# Tuning a minibinder against a tRNA_anti-like protein

The surface covered by this 63-residue helical binder, on a tRNA_anti-like protein from Chitinophagaceae, consisted mainly of polar strands and a neighboring loop with exposed leucines.

Target sequence: MNKKRTIIGGIVVVIALAAGYGWYQYNRTVQGLANVSADFTVNATDLIKEFVSSEDATNKKYLNKILSVKGIVKNVEAAQNTVVLGDTSDMSGVRCVLDSTANTTVGSLQKGALITIKGAITGFNKDETGLLGSDVQLNRCVIGN

Starting binder: SELFRVIISLFKQFYKQFMREIKEKNPKELSIEEIFQIFQDTMEFYFEKFRHYLLEKLKKELQ

The two are predicted to dock like this:
């Protein structure tokens, strides 16, 4: 009985499993949000109101979740690849930083358009003065249904 | 003063947003270049908020 063949076979299996697991993890981490289902679907203005009314409870509900946000484009910052959704008469908004690796362009977006953006919510920045507006942050955003 | 309160609010929001972006990144994959990019993007966003505030305040004073 050749124990070296058994040991070598065991090592090969371990290497194959590690390579397979590594390949799986690499593919999972490379993909953006285009193929990820949203955990919640909300309107931009309602999302802002929910955060303003109870920041702690809203943080627990949505933080690090994938949101599909429907709203009116308040501003487009092409240099930062960013779209802000919300009420055009209000300084508060949902700040959507688009995924630079997605086939998505801010250049075609118009202020005043009603769109849907999917992104990973990361937090809320409250404006205590009432003069600058409060913002919800979404990262890795993609435009779409 | 109102201006002072606004500047403090800008700094607080900038600091909170910047630190959040740093914390949300994987520390092993966060490079110095990425840190500067996050800093620059955050600063540009809050600078535009401040610029908008100043323009609206100036318009109001000229009426």
């Amino acid at each position: 009985m050749n124990k070296k063949r058994t040991i070598i076979g065991g090592i090969v299996v371990v290497i194959a499993l590690a390579a397979g697991y590594g390949w799986y993890q690499y593919n999972r981490t490379v993909q953006g949000l285009a193929n990820v289902s949203a955990d919640f679907t909300v309107n931009a203005t309602d999302l802002i109101k929910e955060f303003v009314s109870s920041e702690d409870a809203t943080n627990k509900k949505y933080l690090n979740k994938i949101l599909s946000v429907k709203g009116i484009v308040k501003n487009v910052e092409a240099a930062q690849n960013t779209v802000v959704l919300g009420d055009t008469s209000d300084m508060s908004g949902v700040r959507c930083v688009l995924d630079s690796t997605a086939n998505t362009t801010v250049g075609s977006l118009q202020k005043g358009a009603l769109i849907t953006i999917k992104g990973a919510i990361t937090g809320f920045n409250k404006d205590e003065t009432g003069l600058l507006g409060s913002d919800v942050q979404l990262n890795r955003c993609v435009i779409g249904n | 003063s109102e201006l002072f309160r606004v500047i403090i609010s800008l700094f607080k929001q900038f600091y909170k947003q910047f630190m959040r972006e740093i914390k949300e990144k994987n520390p092993k994959e966060l490079s110095i270049e990425e840190i500067f990019q996050i800093f620059q993007d955050t600063m540009e966003f809050y600078f535009e908020k401040f610029r908008h505030y100043l323009l609206e305040k100036l318009k109001k004073e000229l009426q």

The binder's first helix ran along target residues T122 to L132, while its second reached target Q80, M91, R95 and D135. All structures and changes in binding described here were computed, not measured.

## Step 1: K12->R, R20->M, K49->R

In this model, K12->R, R20->M and K49->R appeared to improve binding, and the variant became the current lead. In helix 2, R49 kept lysine's salt bridge to target D135 and hydrogen bonds to the L132 and G133 backbone, added one to the M91 backbone, and packed against that pocket. Arginine's broad guanidinium group suits clustered oxygens. In helix 1, M20 traded hydrogen bonds to target F124 and N125 for packing on Q137, while position 12 still only grazed E128. No single mutation could be credited.

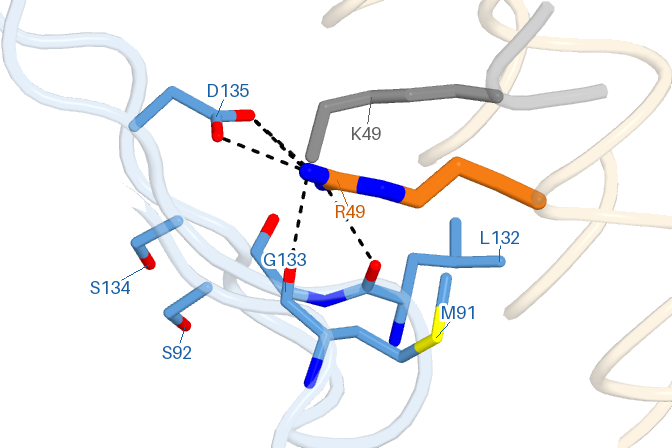
K49->R near target M91, L132, G133 and D135, with the old side chain gray, the new one orange and target residues blue. Here and below, any dashes link polar atoms that lie close in one sampled model; the text counts only contacts that most of the models share.

## Step 2: S9->N, D41->H

The variant with S9->N and D41->H was predicted to bind more tightly than the current lead, and replaced it. N9 preserved serine's hydrogen bond to target D127, while its longer amide also bonded to the E128 backbone and rested on T129. In helix 2, H41 lost a hydrogen bond to target Q80 but stayed packed against it. The extra loop contacts offered a plausible, though not isolated, cause.

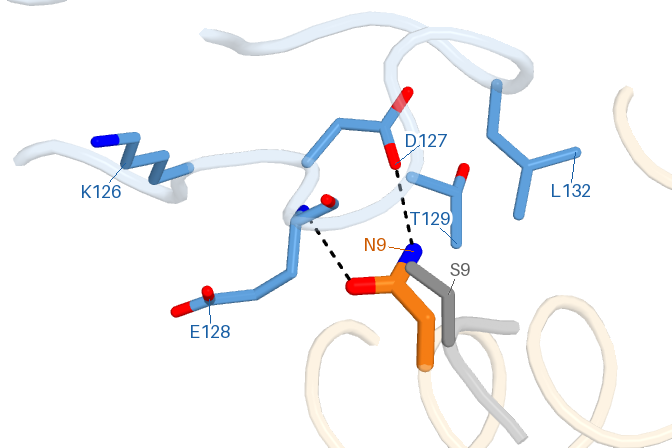
S9->N beside target D127, E128 and T129.

## Step 3: N9->R, Q17->E

N9->R and Q17->E were expected to lower affinity sharply and were dropped. The variant could not be placed reliably on the target. Arginine may have been too long for N9's niche beside target D127, or glutamate a poor substitute for Q17's neutral amide at target Q137.

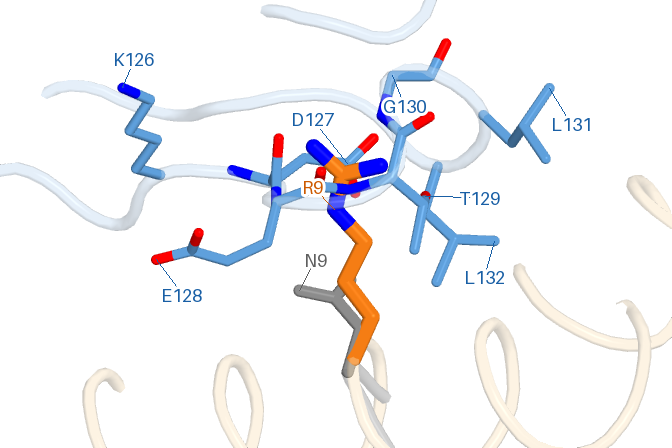
N9->R laid onto the earlier design's pose, near target D127, E128 and T129.

## Step 4: E24->Y, F45->H

Introducing E24->Y and F45->H kept predicted affinity about level, so the lead stayed. Y24 exchanged hydrogen bonds with target T122 and Q137 for packing on T122 and N139, perhaps an even trade. H45, like phenylalanine, only brushed target R95 and D135.

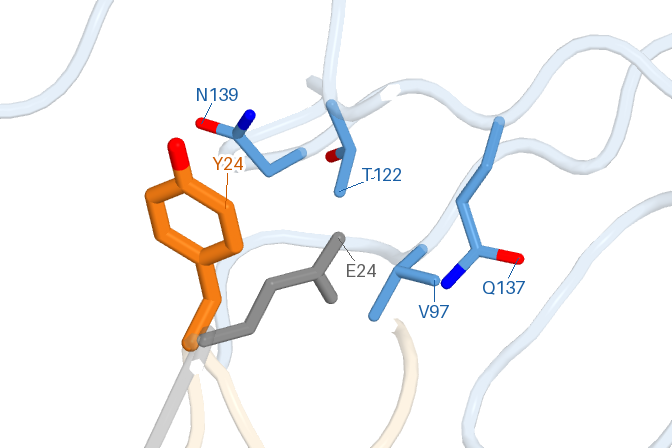
E24->Y near target T122, Q137 and N139.

## Step 5: R5->N, V6->T, M20->L

R5->N, V6->T and M20->L appeared to weaken binding in the model and were discarded. V6 had nestled against target T129, L131 and L132, whereas T6 retained only L132. Position 5 still skimmed target T129, and L20 lay on G123 as methionine had. A hydroxyl facing the leucine patch was a likely, though unproven, culprit.

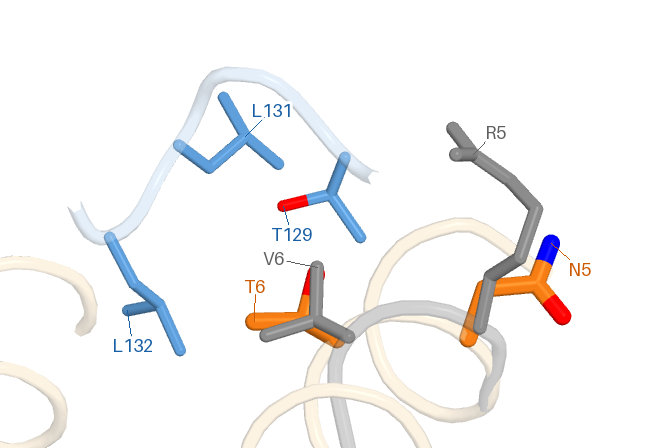
V6->T and R5->N beside target T129, L131 and L132.

## Step 6: F11->I

Taken alone, the F11->I variant was predicted to bind about as tightly as the current lead, and was not kept. Neither side chain made lasting contact with the target, which probably explained the indifference.

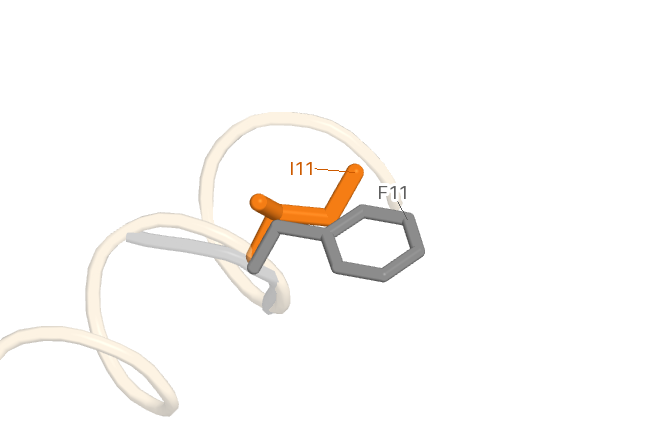
F11->I, with no target residue close enough to be drawn.

## Step 7: F45->I, R49->K

F45->I with R49->K was expected to leave affinity intact, and the lead was unchanged. I45 settled against target R95, and binder H41 gained a hydrogen bond to that residue. K49 held the salt bridge to target D135 but lost contact with G133. A gain and a loss may have offset each other.

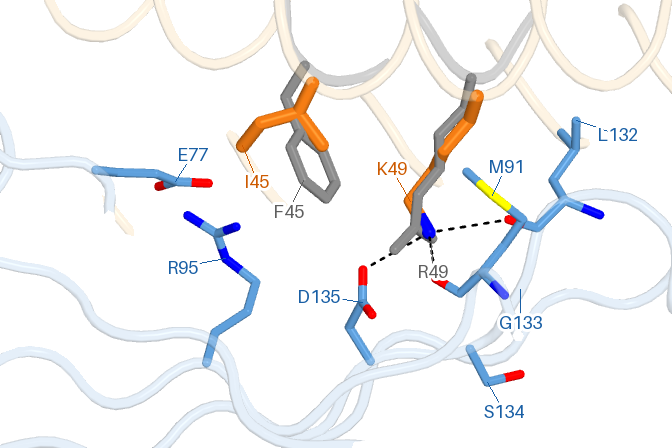
R49->K and F45->I near target R95, G133 and D135.

## Step 8: V6->H

Introducing V6->H greatly lowered predicted affinity, and it was rejected. No trustworthy binding arrangement emerged. Like threonine earlier, histidine brought polarity to the patch formed by target T129, L131 and L132, and it added bulk as well. The site seemed to prefer a compact hydrophobic residue.

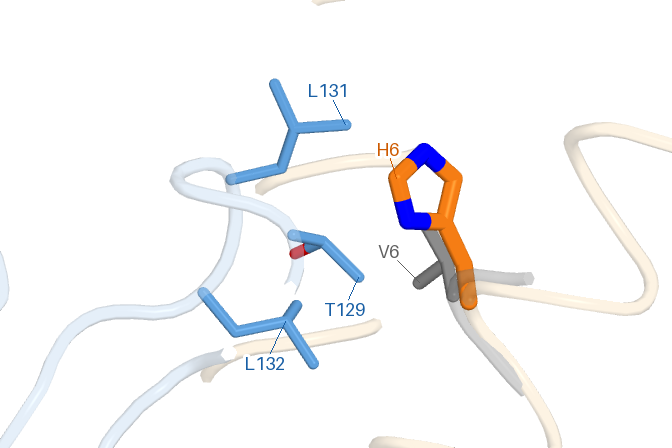
V6->H laid onto the earlier design's pose, near target T129, L131 and L132.

## Step 9: R12->I, Q13->R, E21->P

In the model, R12->I, Q13->R and E21->P left the binder far worse at binding, so they were abandoned. Its position on the target became uncertain. R12 had been peripheral, but Q13 had bonded to the backbone of target N125 and G133, and E21 to Q137. Replacing Q13 may have spoiled a close fit, and proline could have distorted helix 1.

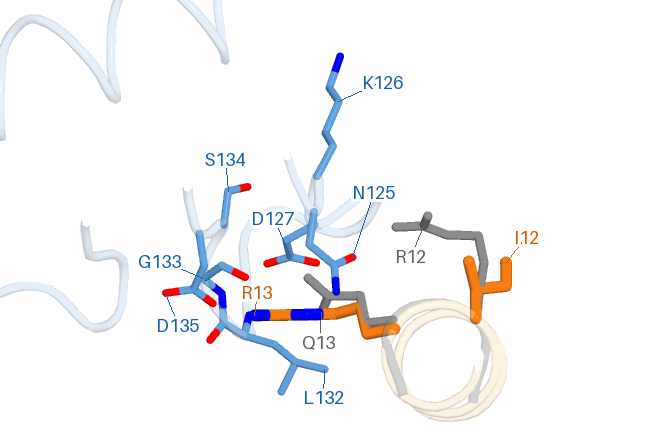
Q13->R and R12->I laid onto the earlier design's pose, near target N125, D127 and G133.

## Step 10: E24->N

On its own, E24->N gave a variant predicted to bind much like the current lead, which was retained. The shorter asparagine lost glutamate's hydrogen bonds to target T122 and Q137 and made only glancing contact. As in step 4, those bonds seemed dispensable.

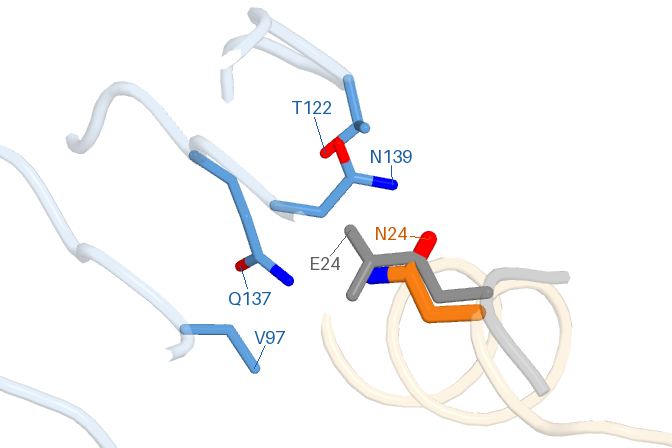
E24->N near target T122, Q137 and N139.

## Step 11: Q13->H, R49->Q, F50->L

Q13->H, R49->Q and F50->L were expected to cut affinity severely and were not adopted. The model found no convincing complex. Q49 could not form a salt bridge with target D135, and a rigid histidine might not reproduce Q13's backbone bonds. F50 had scarcely met target L132, making the other two mutations likelier causes.

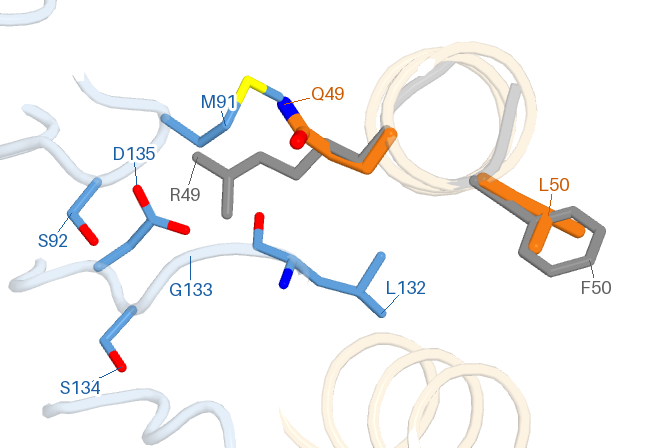
R49->Q and F50->L laid onto the earlier design's pose, near target M91, L132 and D135.

## Step 12: Q13->R, E21->L, E24->D

Introducing Q13->R, E21->L and E24->D lowered predicted affinity greatly, and the lead stood. R13 looked attractive, keeping the backbone bonds and adding salt bridges to target D127 and D135, while D24 bonded to T122 and N139. However, L21 lost the hydrogen bond to target Q137, binder N9 lost its bond to D127, and binder V6 slipped off T129 and L131. Arginine may have made its contacts at its neighbors' expense.

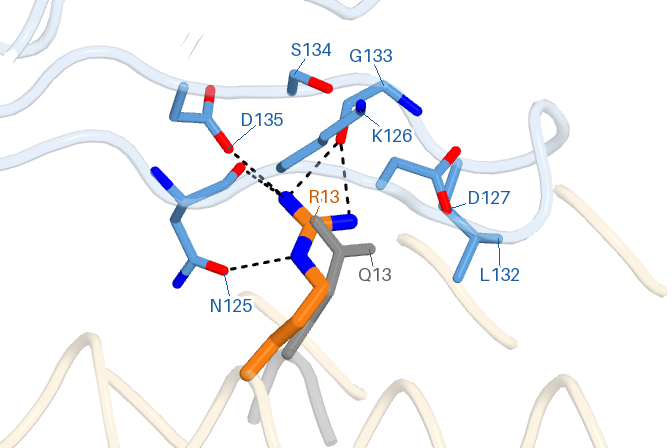
Q13->R among target N125, D127, G133 and D135.

## Step 13: N9->V, Q17->E, E21->H

N9->V, Q17->E and E21->H appeared to make modelled binding far weaker and were set aside. V9 packed on target T129 and L132, but its hydrocarbon side chain could not bond to D127 or E128. E17 gained a salt bridge to target R95, and H21 left Q137 for Q80. As in step 3, positions 9 and 17 changed together, so their effects could not be separated.

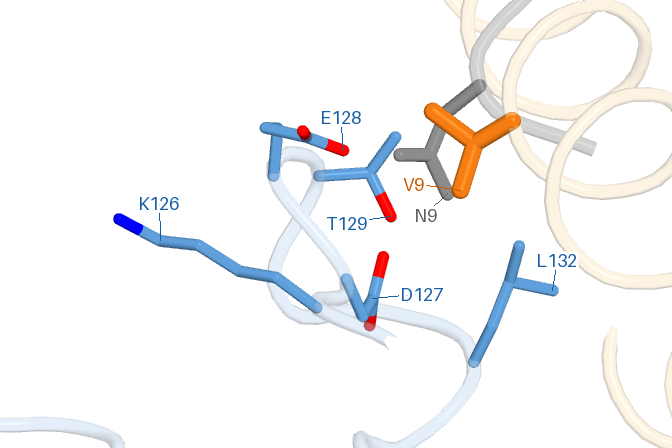
N9->V beside target D127, E128, T129 and L132.

## Step 14: R5->Y

By itself, the R5->Y variant was predicted to match the current lead, and it was not carried forward. Y5 bonded to the backbone of target E128 and leaned on T129, which arginine had only grazed. Binder V6 lost its packing on target L131, possibly offsetting the gain.

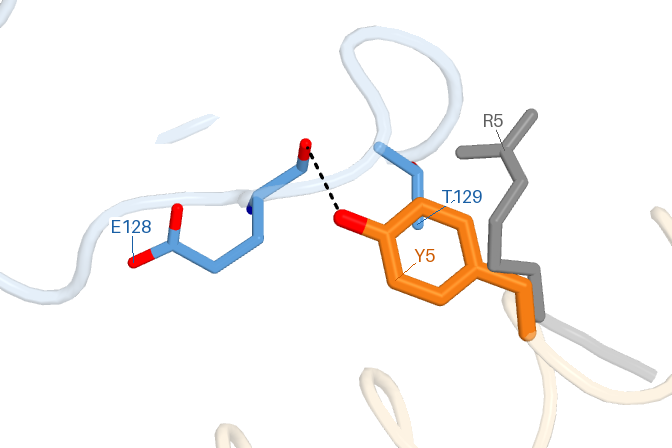
R5->Y beside target E128 and T129.

## Step 15: F45->I

F45->I was expected to raise affinity, and the variant became the current lead. Both side chains only brushed target E77 and R95, so direct contacts did not explain the gain. The smaller residue may have let the helices settle differently, since binder Q17 regained a hydrogen bond to target N125, though some packing was lost elsewhere. Step 7 had paired this mutation with R49->K for no predicted gain, suggesting that lysine had cancelled the benefit.

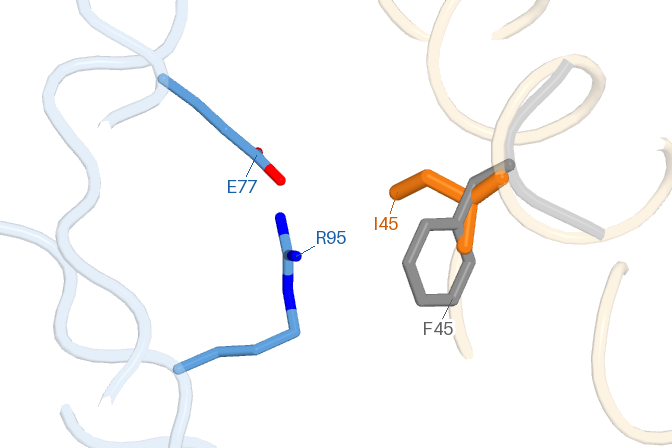
F45->I near target E77 and R95, with the old binder laid onto the new pose.

## Step 16: L10->M, E29->N

Introducing L10->M and E29->N left predicted affinity about the same, and neither was kept. M10 covered target L132 as leucine had, consistent with either hydrophobic side chain sufficing. Position 29, in the binder's loop, had no stable target contact before or after.

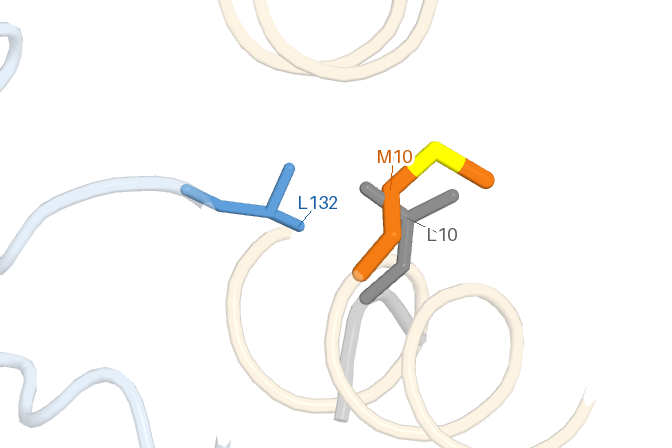
L10->M beside target L132.

## The resulting design

The best design was the lead from step 15, carrying S9->N, K12->R, R20->M, D41->H, F45->I and K49->R. It was predicted to bind far better than the starting binder, with a confidently modelled interface.

Final binder: SELFRVIINLFRQFYKQFMMEIKEKNPKELSIEEIFQIFQHTMEIYFERFRHYLLEKLKKELQ

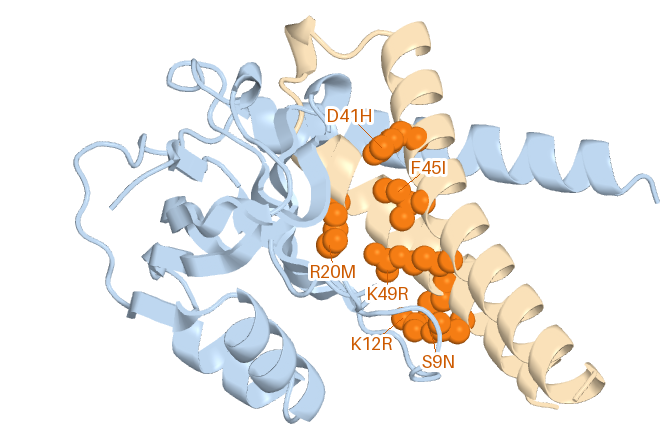
The final complex, with the target pale blue, the binder pale orange and side chains that differ from the start as orange spheres.

## What this target wants from a binder

The predictions favored hydrophobic cover for target L131 and L132, with compact valine at binder position 6 and leucine or methionine at 10. Alongside, they favored neutral amides: N9 for target D127 and E128, Q13 for the N125 and G133 backbone, and Q17 for N125 and Q137. Binder E21 paired with target R95 and Q137, and M20 lay over G123. Evidence for these polar preferences came from combined mutations, so it was less certain.

On helix 2, the predictions favored arginine at 49, engaging target D135 and nearby backbone oxygens, and isoleucine over phenylalanine at 45, with H41 meeting target E77 and Q80. Binder positions 5, 11, 24 and 29 seemed tolerant of the changes tried.

The model disfavored polar residues at 6 and every combination that replaced N9, Q13, Q17 or E21 or removed the charge at 49. New salt bridges did not rescue predicted binding in variants that gave up existing contacts with the target loop.